A minibinder against a bacterial DJ-1/PfpI family protein

A tryptophan, with an arginine as its neighbour, stood out in the binding site of this bacterial DJ-1/PfpI family protein, the target of a 78-residue minibinder. All structures and outcomes described here came from computational prediction of the interface, and none was measured.

Target sequence: MNIYCLIFNDYETLDLMGPVEFLARVPNVKLHYVSQVGGLIHSKQEFHIETEKLEHLLPHSVLLVVGGQGTRQLVKDEQFINQLGKWIDESEVCLSVCTGSALLACTRRLDSLKATSNKKSFEWVKQCRSTVKWQRVARWVKEGKFYT

Starting binder: QFSSKSKYLKMLKLASKGDDDPVVQQFADTFVKTLAVIADLFGEDAAIKILLEVANDDDDDDEDDEELIEIFEKLMKQ

The predicted pose of the binder on its target:
Amino acid sequence: MNIYCLIFNDYETLDLMGPVEFLARVPNVKLHYVSQVGGLIHSKQEFHIETEKLEHLLPHSVLLVVGGQGTRQLVKDEQFINQLGKWIDESEVCLSVCTGSALLACTRRLDSLKATSNKKSFEWVKQCRSTVKWQRVARWVKEGKFYT
Amino acid sequence: QFSSKSKYLKMLKLASKGDDDPVVQQFADTFVKTLAVIADLFGEDAAIKILLEVANDDDDDDEDDEELIEIFEKLMKQ
Repeated sequence: MNIYCLIFNDYETLDLMGPVEFLARVPNVKLHYVSQVGGLIHSKQEFHIETEKLEHLLPHSVLLVVGGQGTRQLVKDEQFINQLGKWIDESEVCLSVCTGSALLACTRRLDSLKATSNKKSFEWVKQCRSTVKWQRVARWVKEGKFYT
Repeated sequence: QFSSKSKYLKMLKLASKGDDDPVVQQFADTFVKTLAVIADLFGEDAAIKILLEVANDDDDDDEDDEELIEIFEKLMKQ
């Protein structure tokens, strides 16, 4: 099983490291640390990870979309959002953390689906895309292939 | 040797009580959501095994394991 951990500058360190703590223990899993353009990516807490440029996902793969302060600019980046939409379409499962669900929402792939985000940023996330059925009370939401 | 298991158990206990701390809730939600993905793709037994491996590398106390599983299952049912 291939898992693509999509990160960007100023991502939240634990949004990556939390899921990876469990995912890395799955037998026969390959983790790919990836970004839009490749190269060195730093988290908000200044952890640096060398990434591969994400071109395409292999069939039957998982896409992990982290959140963090960097999402504040990325939701306005039409080129990134359009590319993210294509990567979502290639994935079998899409897992987001924190404000990562705002990035998913901006691709329009969450339209009319239930989703949630972290409570602290919830109002901002809701403003990013109003056509999502945002679930403030839910701790996490499974809707088809999306885990938010 | 139970600092890591104790930390995860404590965090999950706080989250299961509907705790007001947004950071604790976010950690617990991320852990449970990730394990839900693992359970759906590889089976619940695999997810439980991985939870216990992450929570406790050297602890042989099966009572703590049962409590952790019970809390995880409670959080899965939200």

The binder's second helix made most of the starting contacts. Its Asp29 paired with target Arg139, its Lys33 lay against target Trp140, and its Thr34, Val37 and Ile38 covered a hydrophobic surface including target Phe22, Leu23 and Leu95. A script made substitutions in the binder, always starting from the best design so far, and they were kept only if the mutant improved on that design.

The first mutant combined p.Ala28Tyr and p.Asp40Met, and was predicted to bind more weakly than the starting design. Binder Tyr28 reached target Arg139 and Trp140, but binder Asp29 and Val32 stopped packing against them, so the ring may have displaced its neighbours. Met40 still lay against target Lys142 and Tyr147, without the aspartate's salt bridge and hydrogen bond.

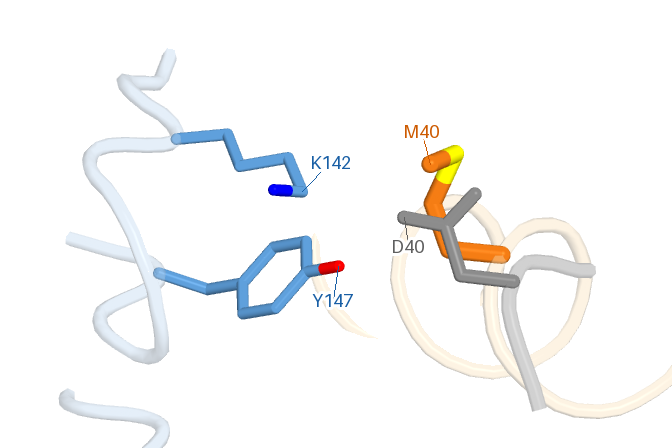
The p.Asp40Met substitution beside target Lys142 and Tyr147, with the old side chain gray, the new one orange and target residues blue. Each close-up shows one of several predicted models, with close polar atoms joined by dashes; a bond that most other predictions lack is treated as absent in the text.

With p.Pro22Asp and p.Asp29Asn present, the binder's predicted hold stayed about the same. Binder position 22 made no steady target contact in either form. Asn29 gave up the salt bridge to target Arg139 but still rested against it, suggesting that the charge was dispensable.

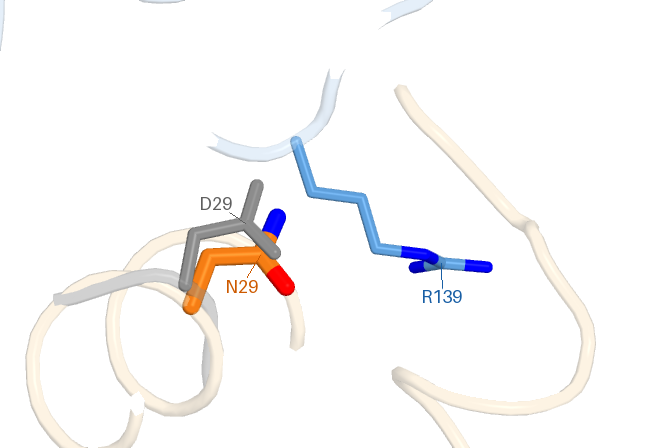
The p.Asp29Asn substitution beside target Arg139.

In the mutant with p.Leu35Phe, p.Ile38Lys, p.Glu53Asp and p.Gln78Arg, the modelled hold was far weaker. Binder Phe35 lost contact with target Phe22, and Lys38 kept target Val26 but lost Phe22 and Leu23, plausibly because a charge suits that hydrophobic patch poorly. Arg78 lost the glutamine's hydrogen bonds to the target backbone at Arg139 and Trp140, while binder position 53 had hardly been in contact to begin with.

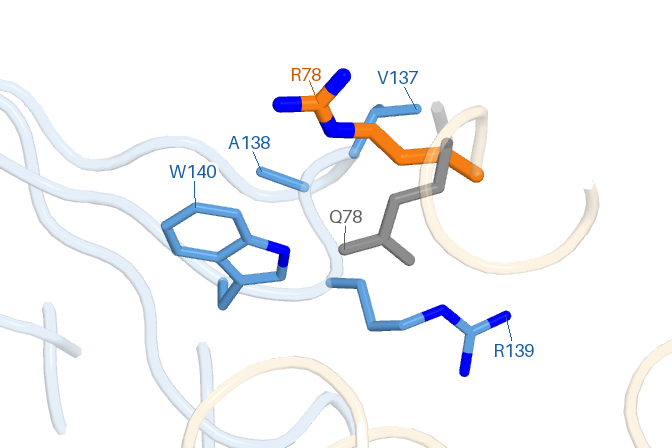
The p.Gln78Arg substitution near target Val137, Ala138, Arg139 and Trp140, with the old binder laid onto the new pose.

Carrying p.Leu35Tyr and p.Leu41Phe, the modelled complex appeared less stable than the best design so far. Binder Phe41 kept the leucine's partners, target Met1 and Val93, but Tyr35 only grazed target Phe22. Neither aromatic ring at position 35 had reproduced the leucine's packing, which suggested that shape mattered more than size there.

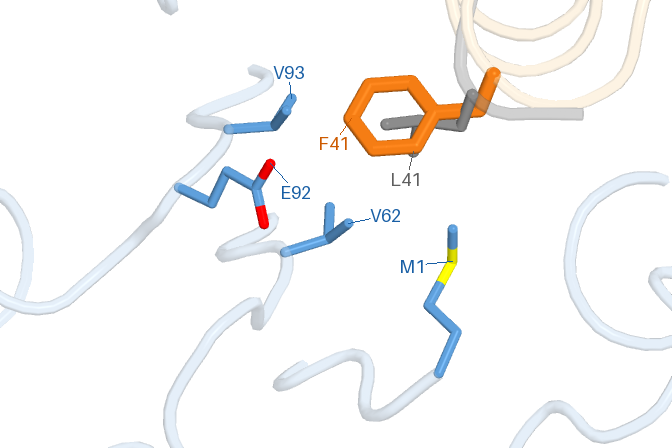
The p.Leu41Phe substitution among target Met1, Val62, Glu92 and Val93.

The p.Gln26Tyr and p.Ile50Trp mutant was predicted to bind far more weakly. It could not be placed on the target with confidence, so its contacts were unknown. Binder Gln26 had made only glancing contact, whereas Ile50 had fitted against target Phe22, Arg25 and Val26, where a tryptophan may have been too bulky.

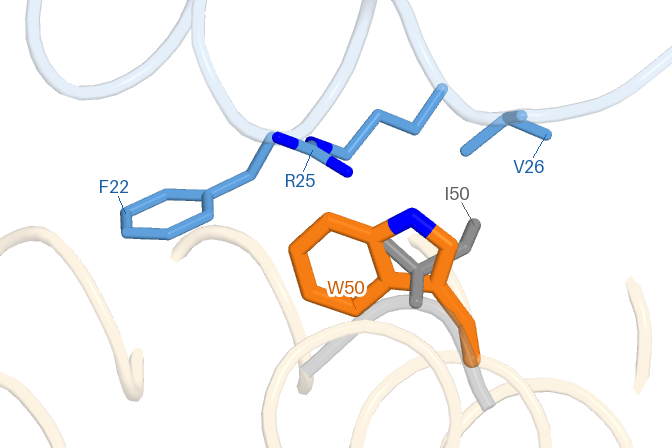
The p.Ile50Trp substitution with target Phe22, Arg25 and Val26.

With p.Lys33His and p.Met76Phe, the predicted hold loosened. Binder His33 kept the hydrogen bond to the backbone of target Ser96 but no longer reached Leu95, perhaps because it lacks lysine's long chain. Phe76 settled against target Trp140 as binder Val32 lost that contact, and the two substitutions' effects could not be separated.

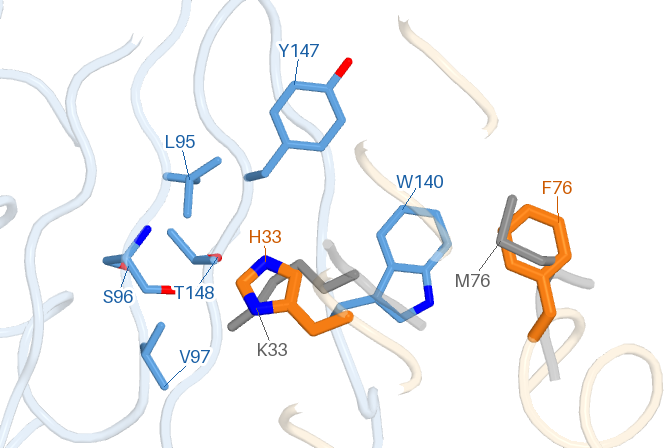
The p.Lys33His and p.Met76Phe substitutions with target Leu95, Ser96, Trp140 and Tyr147.

In the p.Lys10Glu and p.Glu44Leu mutant, the computed hold was essentially unchanged. Neither binder position had a steady target contact before or after, which probably explains why reversing one charge and removing another mattered so little.

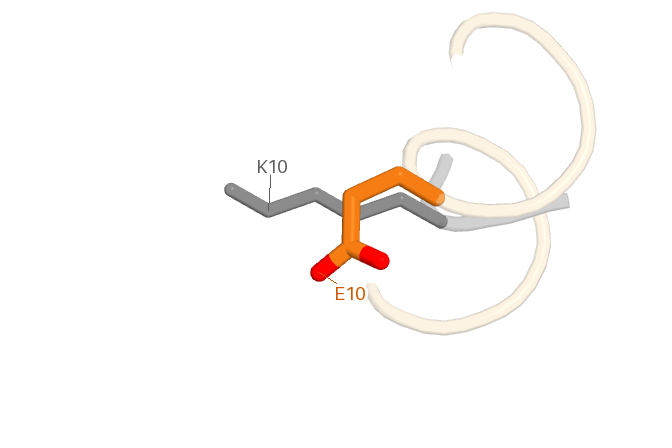
The p.Lys10Glu substitution, with no target residue close enough to draw.

Carrying p.Phe42Trp and p.Val54Ala, the predicted complex appeared about as stable as the best design so far. Binder Trp42 added target Val29 to its contacts with Met1 and Val26, while the smaller Ala54 lost target Glu21 but kept Phe22 and Arg25. A gain may have offset a loss, or both changes may have been minor.

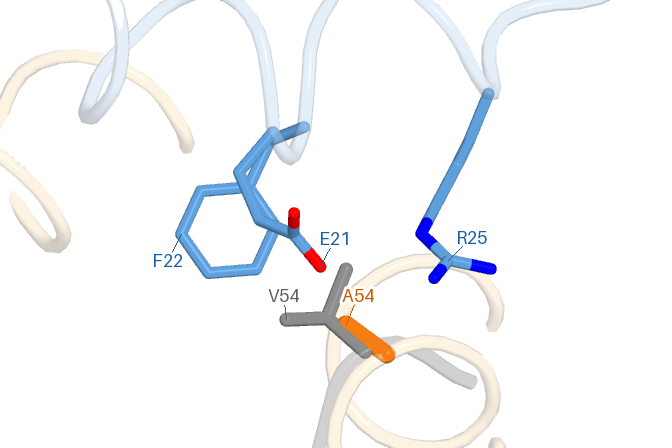
The p.Val54Ala substitution with target Glu21, Phe22 and Arg25.

A mutant combining p.Ala15Gln, p.Ile50Phe, p.Val54Leu and p.Asp57Trp was predicted to bind far more weakly. No reliable arrangement of the complex emerged. Binder Ile50 and Val54 had shared target Phe22 and Arg25, so enlarging both may have crowded that surface, although the other two substitutions could also have been responsible.

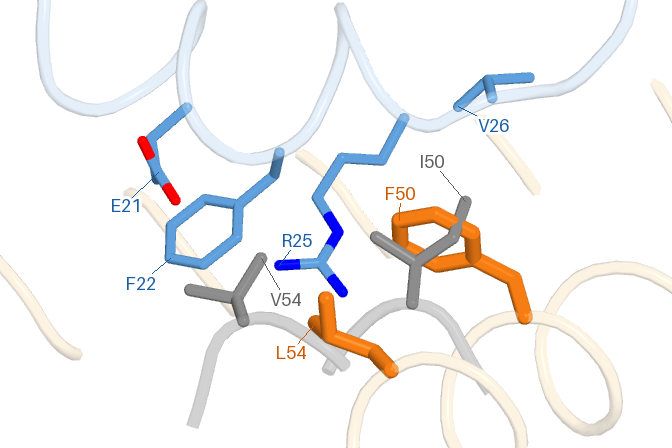
The p.Ile50Phe and p.Val54Leu substitutions with target Glu21, Phe22, Arg25 and Val26.

With p.Asp29His, p.Lys33Glu, p.Leu35Ile and p.Asp40Pro present, the predicted hold loosened greatly. The binder's placement was again too uncertain to give contacts. All four original residues had touched the target from the second helix. Proline tends to disrupt a helix, and glutamate cannot donate a side-chain hydrogen bond as lysine can, making both plausible causes.

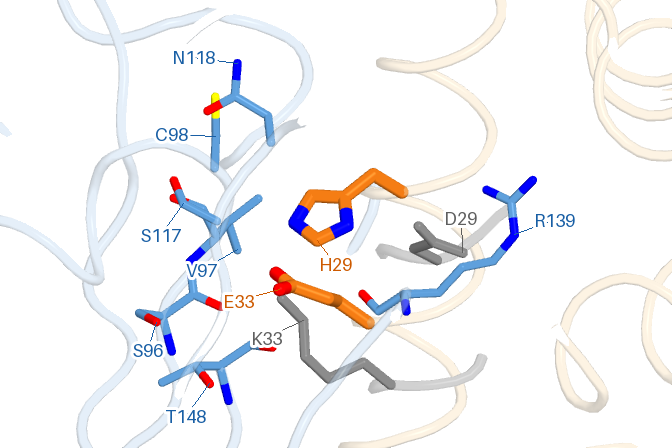
The p.Lys33Glu and p.Asp29His substitutions with target Ser96, Val97, Arg139 and Thr148.

In the mutant with p.Gln25Tyr, p.Thr30Tyr, p.Val54Glu and p.Asp57Glu, the modelled hold was about the same. Binder Tyr25 reached target Lys119, Tyr30 hydrogen-bonded to target Asp15, and both glutamates formed salt bridges with target Arg25. However, Glu54 sat near the like charge of target Glu21, and binder Asp29 stopped packing against Arg139. Such costs may have cancelled the benefit of the added contacts.

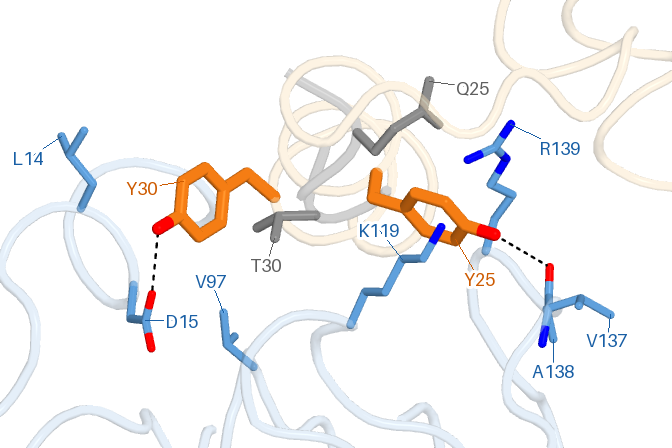
The p.Thr30Tyr and p.Gln25Tyr substitutions with target Leu14, Asp15, Lys119 and Arg139.

Carrying p.Gln26Ile and p.Lys33Arg, the modelled complex appeared less stable. Binder Ile26 made no steady contact. Arg33 kept the positive charge but lost target Leu95 and Tyr147, and hydrogen-bonded to the backbone of Arg139 instead of Ser96. Together with the histidine mutant, this suggested that lysine's slender shape mattered and that charge alone was insufficient.

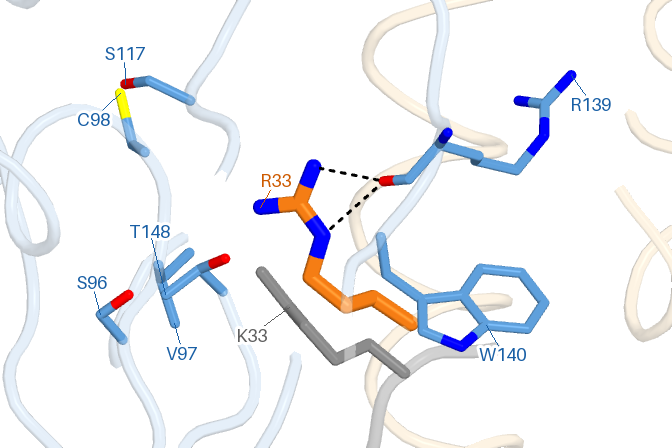
The p.Lys33Arg substitution with target Ser96, Arg139, Trp140 and Thr148.

A mutant combining p.Lys7Ile, p.Met11Ala, p.Asp29Asn and p.Phe31Ser was predicted to bind more tightly, and became the best design so far. Binder Asn29 replaced the salt bridge with hydrogen bonds to the side chain and backbone of target Arg139. Ser31 kept target Phe22 but left Gly18, which binder Tyr8 now reached, possibly using the freed space. Binder positions 7 and 11 made no steady contact. Since p.Asp29Asn had brought no gain in an earlier pairing, it could not take the credit alone.

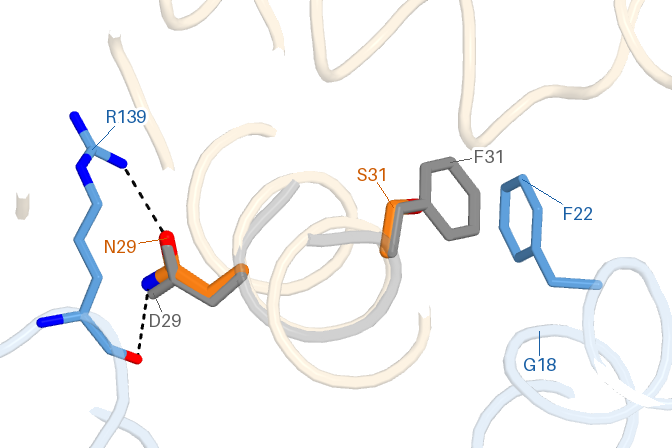
The p.Asp29Asn and p.Phe31Ser substitutions with target Gly18, Phe22 and Arg139.

With p.Ser4Lys and p.Met76Tyr added, the predicted hold tightened, and both were carried forward. Binder Tyr76 rested against target Trp140, which methionine had only brushed, while Lys4 had no steady partner. Aromatic packing was a likely contributor. Phenylalanine had made the same contact in a mutant that fared worse, but there the loss of binder Lys33 may have outweighed it.

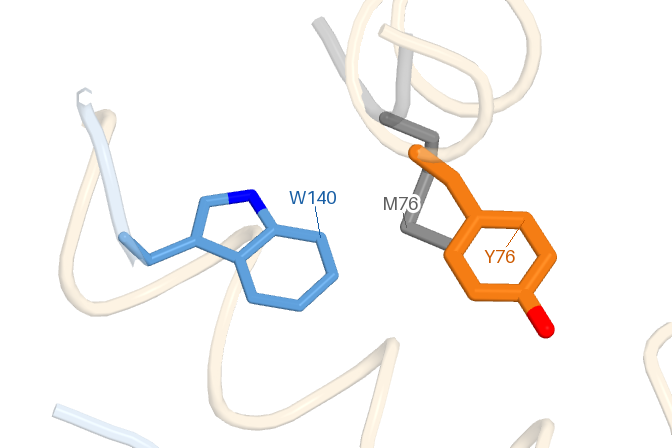
The p.Met76Tyr substitution beside target Trp140.

In the p.Ala36Glu and p.Asp40Thr mutant, the computed hold was far weaker. Binder Glu36 gained a hydrogen bond to target Trp140, but placed a charge against that ring and Tyr147, where shedding water may have been costly. Thr40 kept the hydrogen bond to target Tyr147 and lost the salt bridge to Lys142. Farther away, binder Leu9 and Thr34 lost contact with target Phe22.

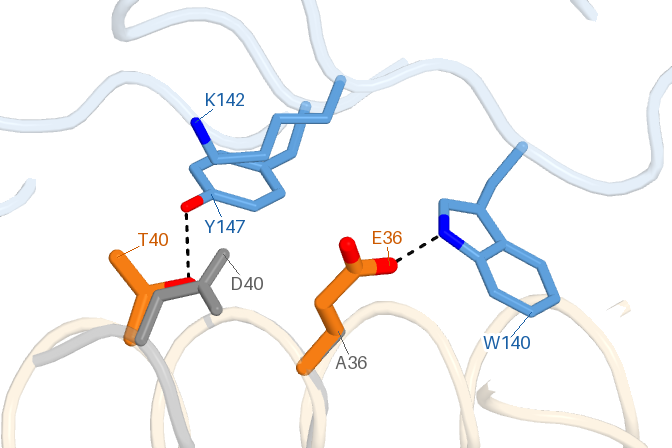
The p.Ala36Glu and p.Asp40Thr substitutions with target Trp140, Lys142 and Tyr147.

Carrying p.Tyr8Phe and p.Asp40Arg, the predicted complex appeared about as stable as the best design so far. Lacking a hydroxyl, binder Phe8 lost the hydrogen bonds to the target backbone at Leu14 and Gly18. Arg40 faced the like charge of target Lys142, but lay against Val93 and Tyr147 and hydrogen-bonded to the backbone of Gly144. The salt bridge therefore seemed replaceable when other contacts compensated.

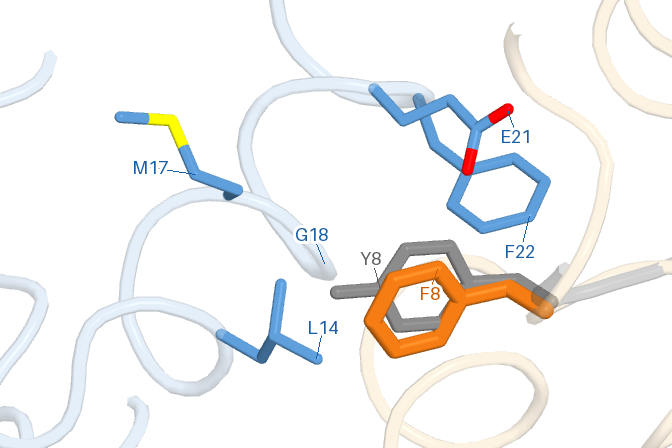
The p.Tyr8Phe substitution with target Leu14, Met17, Gly18, Glu21 and Phe22.

The p.Ser16Asp and p.Pro22Glu mutant was predicted to bind more tightly, and became the best design so far. Binder Glu22 lay against target Lys119 and Lys120 and hydrogen-bonded to their backbone, while Asp16 only grazed target Arg139. Aspartate at position 22 had found no partner in an earlier design, so glutamate's extra reach may have mattered more than its charge. Binder Lys4 also gained a salt bridge with target Glu21.

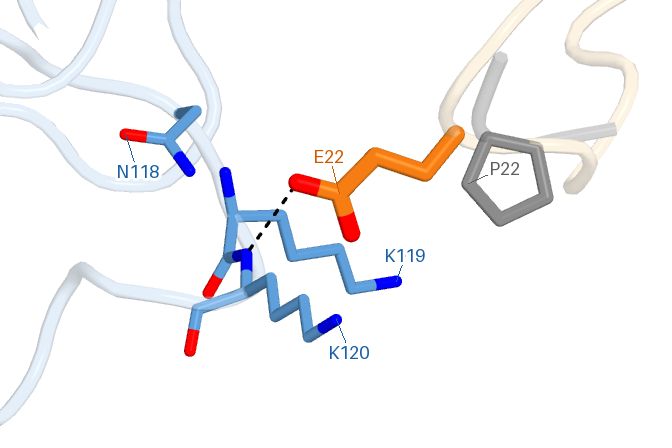
The p.Pro22Glu substitution with target Asn118, Lys119 and Lys120.

With p.Asp16Trp, p.Glu22Gln, p.Thr34Phe and p.Phe42Trp present, the predicted hold loosened greatly. Binder Gln22 lost the hydrogen bonds to target Lys119 and Lys120, and Trp16 found no steady partner. Phe34 reached target Leu64, Leu95 and Val97 but left Phe22, while binder Thr30 lost target Pro19 and Val97, as though the ring had wedged the helix away. Binder Trp42, tolerated earlier with the same contacts, was a less likely cause.

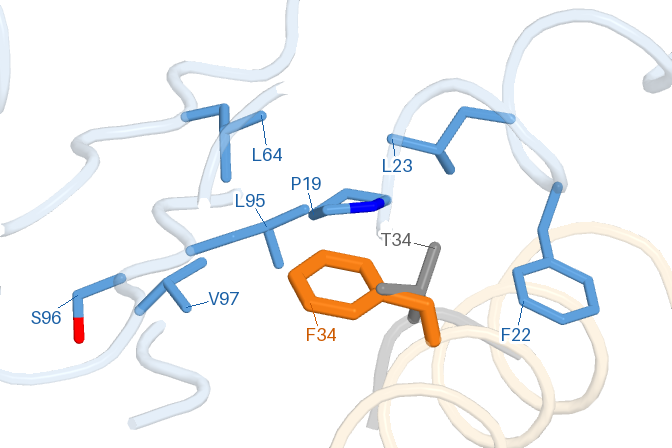
The p.Thr34Phe substitution with target Pro19, Phe22, Leu23, Leu64, Leu95 and Val97.

The best design overall carried p.Ser4Lys, p.Lys7Ile, p.Met11Ala, p.Ser16Asp, p.Pro22Glu, p.Asp29Asn, p.Phe31Ser and p.Met76Tyr. It was predicted to bind far better than the starting design, with a confidently modelled interface.

Final binder: QFSKKSIYLKALKLADKGDDDEVVQQFANTSVKTLAVIADLFGEDAAIKILLEVANDDDDDDEDDEELIEIFEKLYKQ

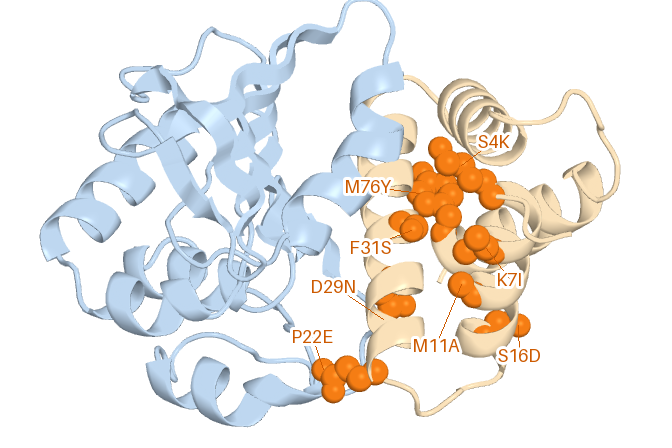
The final complex, with the target pale blue, the binder pale orange and the side chains that differ from the start as orange spheres.

Because substitutions always came in groups, preferences at single positions remained inferences. The predictions favored a binder whose second helix carried the interface, with Lys33 reaching the backbone of target Ser96, and Thr34, Leu35, Val37 and Ile38 covering the hydrophobic surface around target Phe22 and Leu95, supported by binder Ile50. Around that core, they favored a small Ala36 and an aromatic Tyr76 against target Trp140, a hydrogen-bonding Asn29 at target Arg139, a small Ser31 beside target Phe22, and a Glu22 long enough to reach the target's Lys119 and Lys120 loop.

Binder positions 10 and 44 tolerated change, as did 30, 40, 42 and 54 in some combinations. The predictions disfavored mutants that replaced binder Lys33, put aromatic rings at positions 34, 35 or 50, introduced charges at 36 or 38, or placed a proline at 40 within the main binding helix.